Designing a minibinder against N-acetylneuraminate epimerase

The binder covered a surface of the Bacteroidales N-acetylneuraminate epimerase made largely of beta strands, where aromatic and aliphatic side chains lay beside loops bearing acidic residues. All structures and outcomes here were computed, and none of the binders was made or measured.

Target sequence: MDFYKYSPQTDTWETGVSIQGTKRGNATSFVINNKAYVVGGINNATYPTDFWMFDPDTQTWEQKAHIGDKTDSDFDDDYTTIARLNTVSFVINGLGYLSTGETGSLNSYTWEYNPTTDRWTQRTSFEGSARTGAVGFSIDNRGFVLTGVGSTTSTSLYFDDMWEFKPRDEYSEYD

Starting binder, 67 residues: RYNLVVVANGEAYIFSGGSEEEMERLVRAVKRALRYLGLDEYLNKIEVLRNPTPESTREMIRELARR

Backbone model:
């Protein structure tokens, strides 16, 4: 499921974010503070771990921190579940979110991106059945995971449900 | 090819898919989200376009905004 941007001044259609020259399929994008971020996807059976931001005002690409494995104590050591394809994305309160999708098997991992720190934080996993190709819908600064596809034995399972995405409301402090 | 067009809160949301069944499922899910948010007034501002163009989509956005 794709999001399309329409330019009324030129009467032209573009994919949600114009990804110039990027060689990756089924990546996810989101926009924070008028900057477009591109993450994930698949290239020749591998999951790219580079992460990029495009600034339309300067027309420049900037590489952000890698989303692959990290052993440095300054970052979450288990970035291994960020890189995947067919995720949904949201922007909520200036933070980017990725959830759902697949890396060969379906998963429900949820990751939050903070553009101020250039860091990802794992949040509460998606609570519905694991799925790929779901649709993200954001309205009134709230996100929803809609539809998507799971797998059963010999047929795909097509969902018709709706889940509100609450990545921080379910996070609780505990000792 | 299909576009689902939703007009709510002064914005237009466009979702593209390849099958009518996919769009029917998505329409149901979007309506659930609108009801959950108390935005029932927008339930009649939803349409699915078959073989859409940028122009037909723009026209649908205007029509839905007037409902």
């Amino acid at each position: 499921m794709d999001f399309y941007k329409y330019s009324p001044q030129t009467d032209t259609w573009e994919t949600g974010v114009s990804i110039q020259g990027t060689k990756r399929g089924n990546a996810t994008s989101f926009v924070i503070n008028n900057k477009a971020y591109v993450v994930g996807g698949i290239n020749n059976a591998t999951y790219p771990t580079d992460f990029w931001m495009f600034d339309p005002d300067t027309q420049t690409w900037e590489q952000k921190a890698h989303i692959g494995d990290k052993t440095d104590s300054d970052f979450d050591d288990d970035y291994t579940t960020i890189a995947r394809l067919n995720t949904v994305s949201f922007v909520i309160n200036g933070l980017g979110y990725l959830s759902t999708g697949e890396t060969g098997s379906l998963n429900s991992y949820t990751w939050e991106y903070n553009p101020t720190t250039d860091r990802w934080t794992q949040r509460t996993s998606f609570e519905g059945s694991a799925r790929t190709g779901a649709v993200g819908f954001s309205i009134d600064n709230r996100g929803f995971v809609l539809t998507g596809v799971g797998s059963t034995t010999s047929t795909s399972l097509y969902f018709d449900d709706m889940w509100e995405f609450k990545p921080r409301d379910e996070y609780s402090e505990y000792d | 090819r299909y576009n689902l067009v939703v007009v709510a809160n002064g914005e237009a949301y466009i979702f593209s898919g390849g099958s009518e069944e996919e769009m029917e499922r998505l329409v149901r899910a979007v309506k659930r989200a609108l009801r959950y948010l108390g935005l029932d007034e927008y339930l009649n501002k939803i349409e699915v376009l078959r073989n859409p163009t940028p122009e037909s989509t723009r026209e649908m956005i205007r029509e839905l905004a007037r409902r």

The binder's second strand met the target's N-terminal strand, and its first helix lay across the target's Phe137, Phe144, Leu146 and Met162. Each design was made from the best sequence so far, called the parent sequence, and its substitutions were carried forward only if it ranked higher.

The first design combined E22D, T53I and R58E. Binder Glu22, in the first helix, had rested against the target's Met1, while Thr53 in a loop and Arg58 in the second helix had no steady partner. The design scored far below the parent sequence and could not be placed reliably on the target. The shorter aspartate or the charge reversal may have been responsible.

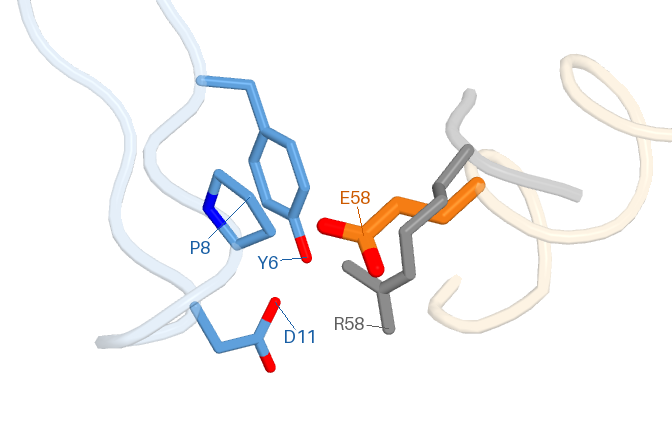
R58E overlaid on the parent's pose, with the old side chain gray, the new one orange, and target Tyr6, Pro8 and Asp11 blue. The close-ups each come from a single predicted structure, whose polar contacts are dashed; the text counts only contacts that most of the models share.

Next came S16Y and R32H. Binder Ser16, in the second strand, had shared a backbone hydrogen bond with target Asp2 and touched Tyr4. Binder Arg32, in the first helix, had bonded to the backbone of target Asp160 and touched Met162. This pair ranked much lower, with no dependable pose. Tyrosine may have crowded the strand pairing, or histidine may have lacked the reach of arginine.

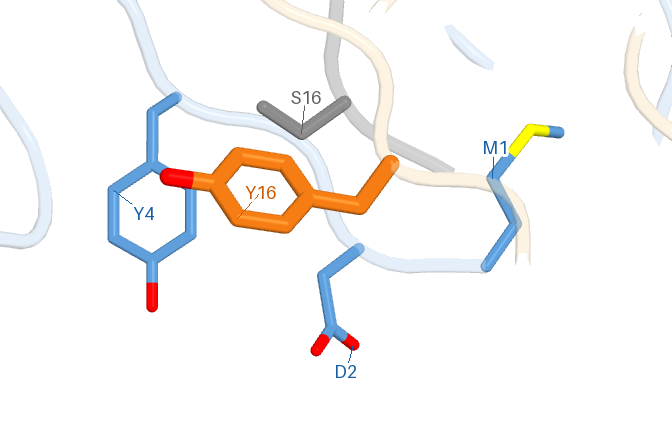
S16Y beside target Met1, Asp2 and Tyr4.

R25Q, V30I and P54D altered both helices. Binder Arg25 had lain against target Tyr158 and Asp160, binder Val30 had only grazed target Phe137 and Leu146, and Pro54 had made no lasting contact. The result scored below the parent sequence, and its placement was uncertain. Removing a positive charge beside an acidic loop was one plausible cost.

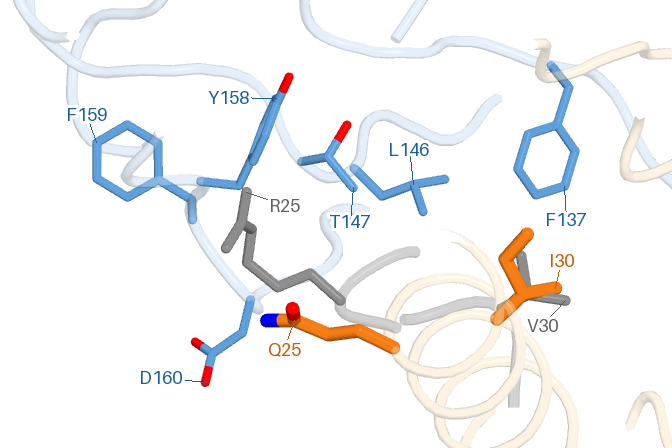
R25Q and V30I with target Phe137, Leu146, Tyr158 and Asp160.

E20K, R50E and R58K changed residues in the binder's first helix, third strand and second helix, none in steady contact with the target. The design ranked lower and had no reliable pose. The contacts did not explain this.

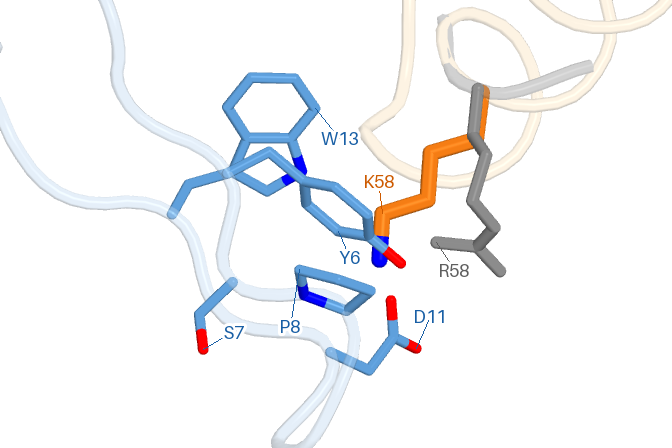
R58K overlaid on the parent's pose, near target Tyr6, Asp11 and Trp13.

G17W and R28N replaced a loop glycine that had brushed target Met1 and a first-helix arginine that had formed a salt bridge with target Asp160. Together they scored below the parent sequence, leaving the binding mode unresolved. Asparagine could not supply an ion pair, and tryptophan may have fitted poorly where the loop had used a flexible glycine.

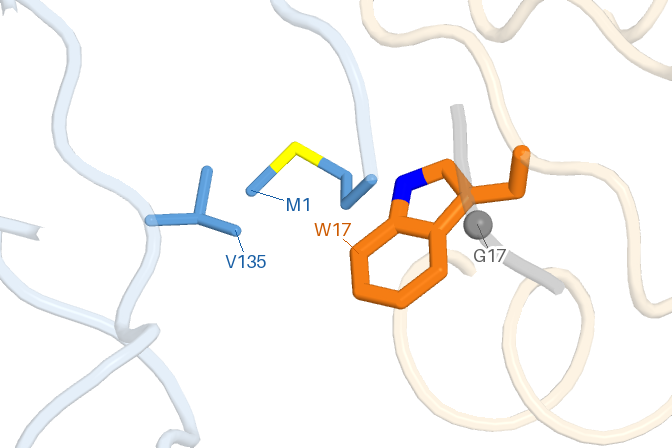
G17W near target Met1 and Val135.

Another design paired R25Q with A33S. Binder Arg25 had contacted target Tyr158 and Asp160, while Ala33, on the same helix, had sat against target Phe137, Phe144 and Met162. It ranked far lower, and no trustworthy pose emerged. A hydroxyl was probably unwelcome among those nonpolar side chains, although its effect was not separated from the loss of arginine.

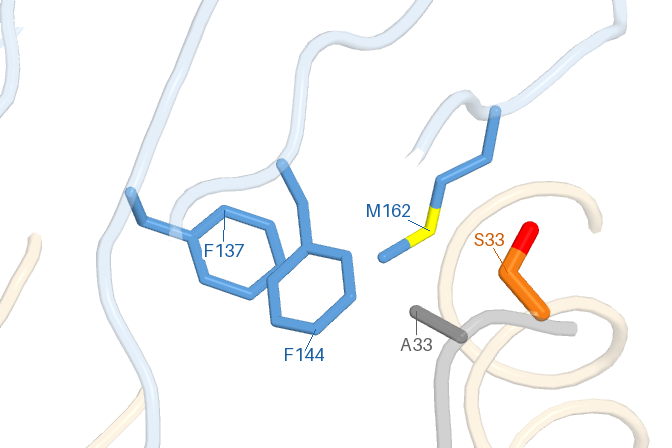
A33S among target Phe137, Phe144 and Met162.

N9H and Y36N followed. The binder's loop residue Asn9 had hydrogen-bonded to target Asp140, and its first-helix Tyr36 had covered target Phe144, Met162 and Glu164, also bonding to that glutamate. The design scored far below the parent sequence, with no clear placement. Losing the aromatic ring may have uncovered part of the hydrophobic patch.

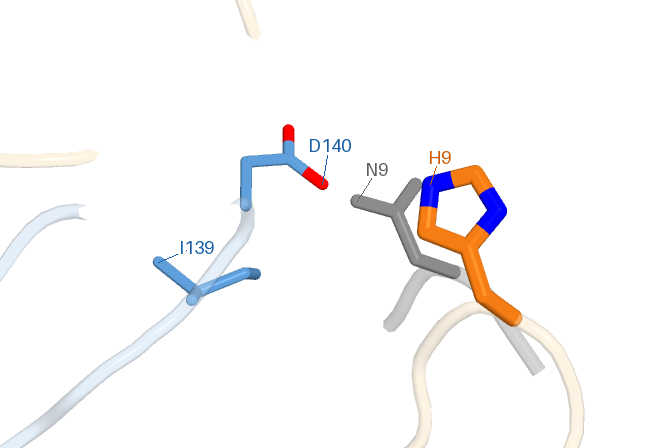
N9H overlaid on the parent's pose, beside target Ile139 and Asp140.

L39I and R58Y changed a loop leucine that had touched target Ile139 and an arginine with no steady partner. This design ranked lower. Its pose was too uncertain to show whether the altered branching or the new ring mattered.

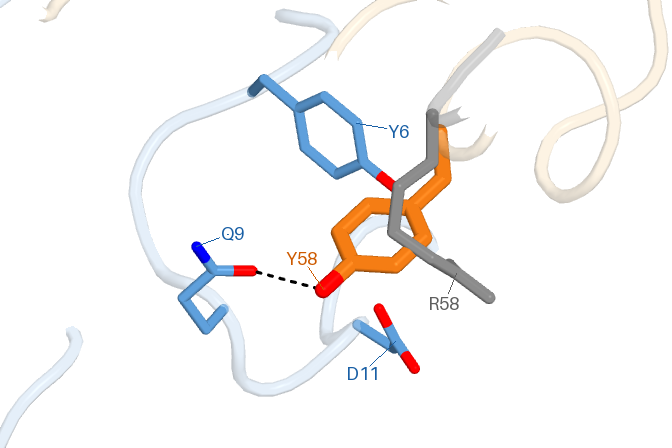
R58Y near target Tyr6, Gln9 and Asp11.

A33V and P54R enlarged the alanine facing target Phe137, Phe144 and Met162 and replaced a second-helix proline that lacked a regular contact. The design scored above the parent sequence and took its place. Binder Val33 kept the same neighbors, and Arg54 lay against target Trp13. Along the second strand, binder Glu11 gained packing with target Lys5 and a hydrogen bond to Ser7, and binder Ala12 met target Tyr6, although binder Tyr36 lost its packing with target Glu164. Valine may have filled the hydrophobic patch more fully while arginine helped seat the second helix, but neither was tried alone.

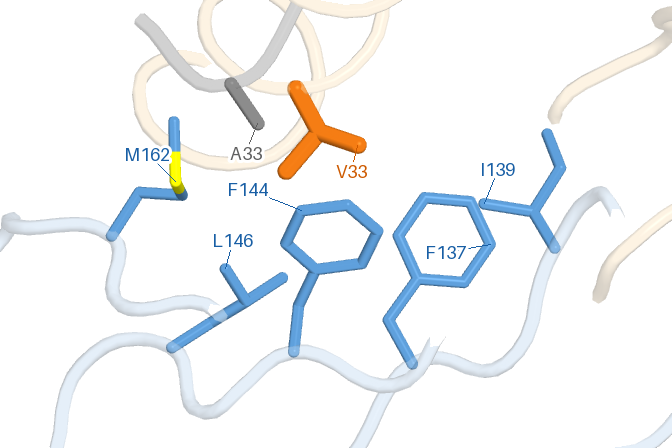
A33V with target Phe137, Ile139, Phe144, Leu146 and Met162.

I14F and Y36F were made on this new parent sequence. Binder Ile14, in the second strand, had paired its backbone with target Tyr4 and touched both Tyr4 and Tyr6. Binder Tyr36 had covered target Phe144 and Met162 and hydrogen-bonded to Glu164. The pair ranked lower. Phe14 kept the strand pairing but traded target Tyr6 for Trp13, while Phe36 reached target Tyr174 and lost the bond to Glu164. Binder Glu11 also lost its bond to target Ser7, suggesting that the new packing did not repay the missing polar contacts.

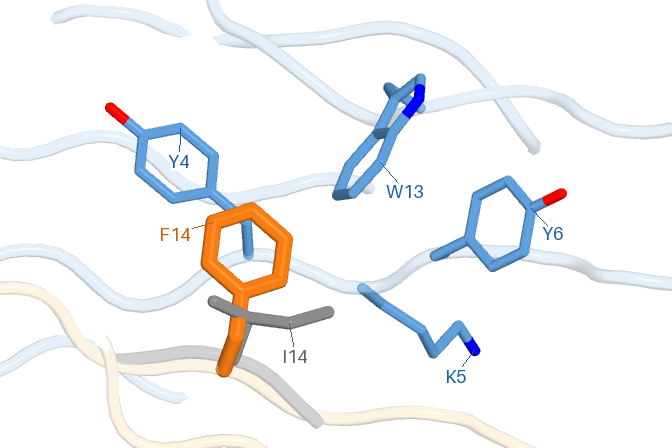
I14F beside target Tyr4, Lys5, Tyr6 and Trp13.

E11S, F15L and M23Y came together. In the second strand, Glu11 had contacted target Lys5 and Ser7, and Phe15 had nestled among target Met1, Phe3, Val135 and Phe137. The binder's first-helix Met23 had touched target Met1. The design scored far below the parent sequence and gave no convincing pose. Leucine may have underfilled the phenylalanine's site, or tyrosine may have crowded its edge.

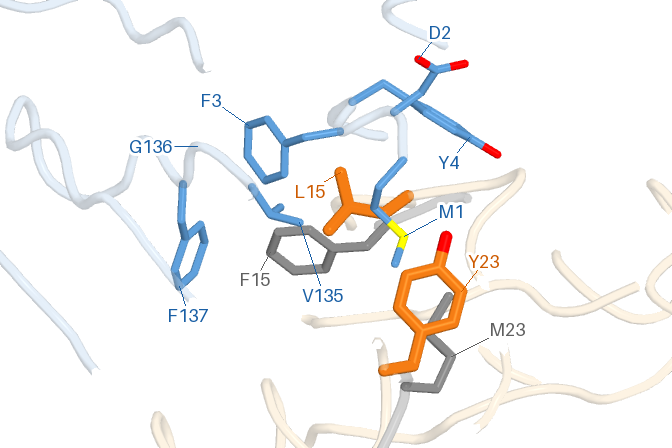
F15L and M23Y overlaid on the parent's pose, with target Met1, Phe3, Val135 and Phe137.

E11W and Y13L both lay in the second strand. Binder Glu11 had hydrogen-bonded to target Ser7, and binder Tyr13 had spanned target Phe3, Lys5, Phe137 and Ile139. A much lower ranking followed, without a reliable placement. Tryptophan may have been a poor substitute for a hydrogen-bond acceptor, and leucine too small to bridge the two target segments.

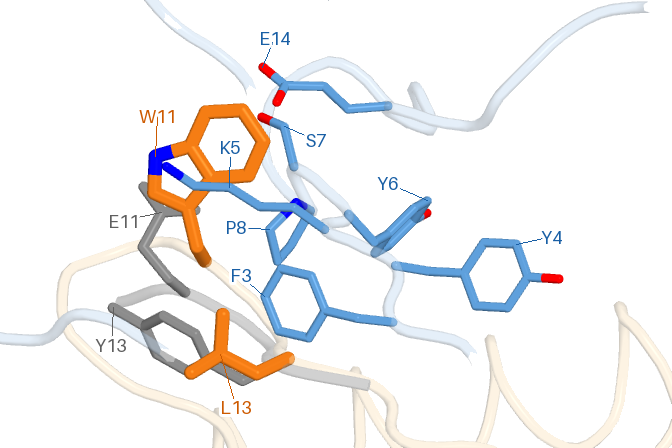
Y13L and E11W near target Phe3, Lys5 and Ser7.

Y13E, R25N and Y36E replaced that same bridging tyrosine, the arginine beside target Tyr158 and Asp160, and the tyrosine over target Phe144 and Met162. The design ranked far lower. Binder Glu13 formed a salt bridge with target Lys5 and hydrogen bonds with Ser138, but binder Asn25 lost steady contact and Glu36 scarcely reached target Met162. The binder's Glu11 and Ala12 also lost contacts. The new polar bonds apparently could not offset the losses along both strand and helix.

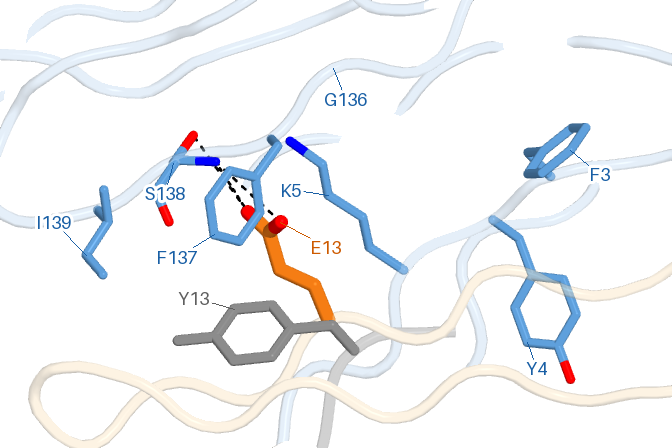
Y13E with target Phe3, Lys5, Phe137, Ser138 and Ile139.

R32K, R58K and I61V each preserved side-chain character. In the parent sequence, Arg32 only skimmed target Asp160, Asp161 and Met162. On the second helix, Arg58 and Ile61 both touched target Tyr6, with the arginine also forming a salt bridge to target Asp11. This design ranked higher and became the parent sequence. Lys32 made a salt bridge to target Asp160 and a hydrogen bond to its backbone. Lys58 kept the arginine's contacts and added target Trp13, Val61 added target Pro8, and binder Tyr36 regained its packing with target Glu164. The smaller side chains may have allowed a closer fit. R58K had earlier appeared in a lower-ranking design, so its own contribution remained unclear.

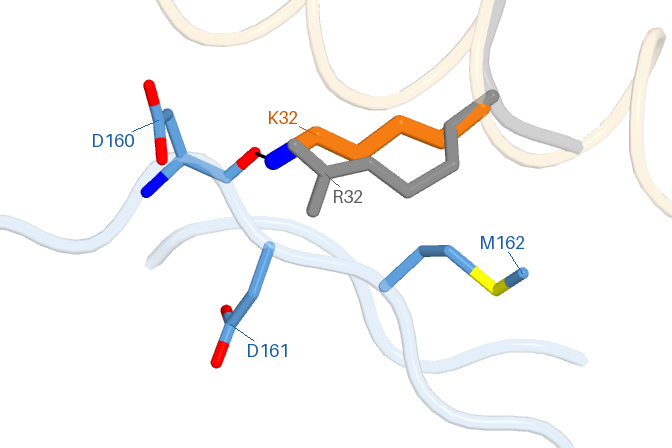
R32K beside target Asp160, Asp161 and Met162.

E11I, M23L and E41R changed the glutamate bonded to target Ser7, the methionine against target Met1, and a loop glutamate without a steady partner. The combination scored far below the parent sequence. Ile11 touched target Lys5, Ser7 and Val31, Leu23 still met target Met1, and Arg41 formed a salt bridge with target Asp140. However, the hydrogen bond to Ser7 vanished, as did the salt bridge from binder Lys32 to target Asp160, and these losses may have outweighed the gains.

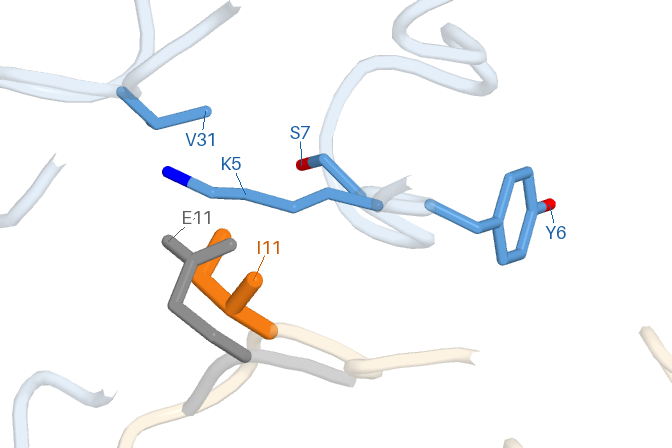
E11I with the old binder overlaid on the new pose, near target Lys5, Ser7 and Val31.

F15W, R25M and K58M involved the phenylalanine among target Met1, Phe3, Val135 and Phe137, the arginine against target Tyr158 and Asp160, and the lysine paired with target Asp11. The design ranked much lower. Trp15 kept the same neighbors, Met25 added target Phe159, and Met58 stayed against target Tyr6 and Trp13 without the salt bridge. The binder's Ser16, Val30 and Tyr36 each lost packing. The larger ring may have displaced nearby parts of the binder, and removing positive charges near aspartates probably added to the cost.

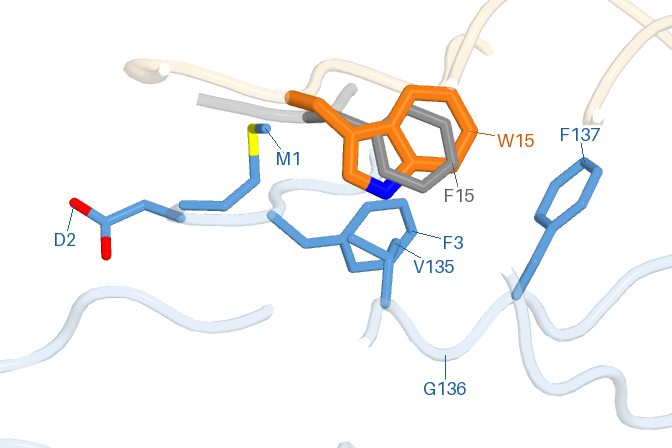
F15W among target Met1, Phe3, Val135 and Phe137.

R28S and V33L replaced the arginine salt-bridged to target Asp160 and the valine facing target Phe137, Phe144 and Met162. They scored far below the parent sequence. Ser28 offered a hydrogen bond in place of the ion pair, and Leu33 kept the valine's neighbors, but the binder's Asn9, Phe15 and Val30 lost contacts. Leucine may have been too large and propped the helix away, although the missing charge could also have mattered.

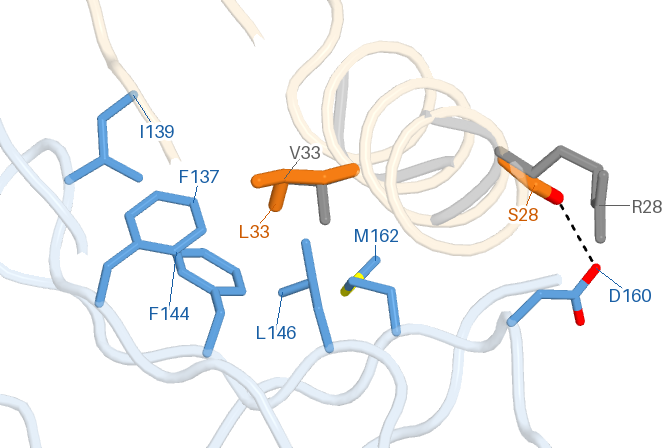
V33L and R28S with target Phe137, Phe144, Asp160 and Met162.

M23L and L26V altered first-helix residues that had both touched target Met1, with the leucine also reaching target Val135, Leu146 and Thr147. The design ranked lower. Both new side chains contacted only Met1, while binder Phe15 gained target Leu146. Valine was probably too short to fill the leucine's place.

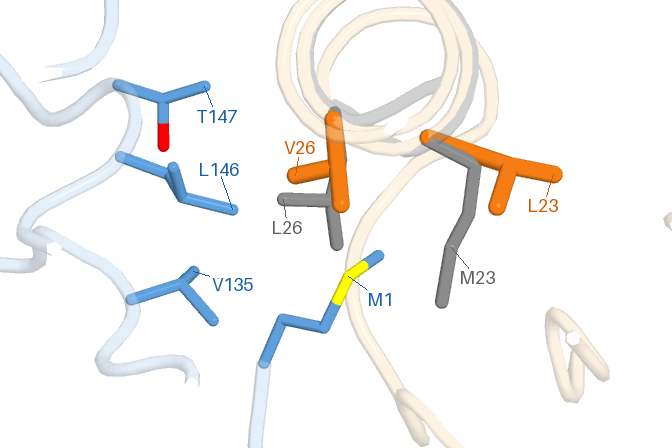
L26V and M23L near target Met1, Val135, Leu146 and Thr147.

The best design overall carried R32K, A33V, P54R, R58K and I61V. It ranked far higher than the starting binder, and its interface was predicted with confidence.

Its sequence was: RYNLVVVANGEAYIFSGGSEEEMERLVRAVKKVLRYLGLDEYLNKIEVLRNPTRESTKEMVRELARR

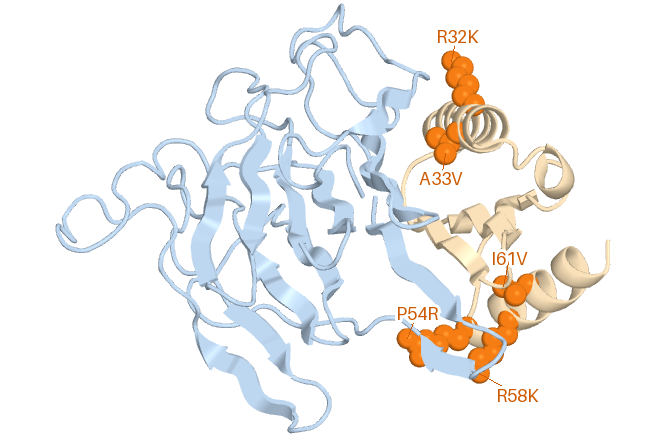
The whole final complex, with the target pale blue, the binder pale orange, and side chains that differ from the start as orange spheres.

The predictions favored a binder strand whose Ala12, Ile14 and Ser16 paired with the backbone of target Tyr6, Tyr4 and Asp2. The binder's aromatic Tyr13 and Phe15 spanned the neighboring hydrophobic surface, and its polar Asn9 and Glu11 bonded to target Asp140 and Ser7. On the first helix, the preferred residues were a full-length leucine at 26, a modest nonpolar valine at 33, a tyrosine with its hydroxyl at 36, and positive side chains at 25, 28 and 32 around target Asp160. On the second helix, Arg54, Lys58 and Val61 together covered target Trp13, Tyr6 and Pro8, with the lysine's charge meeting target Asp11.

The predictions disfavored designs that removed the binder's interface rings or enlarged Phe15, shortened Leu26, put serine or leucine at 33, replaced Glu11, or gave up positive charge near the target's aspartates. Because substitutions always came in groups, these preferences were inferences about predicted binding, and were firmer for the combinations than for any single residue.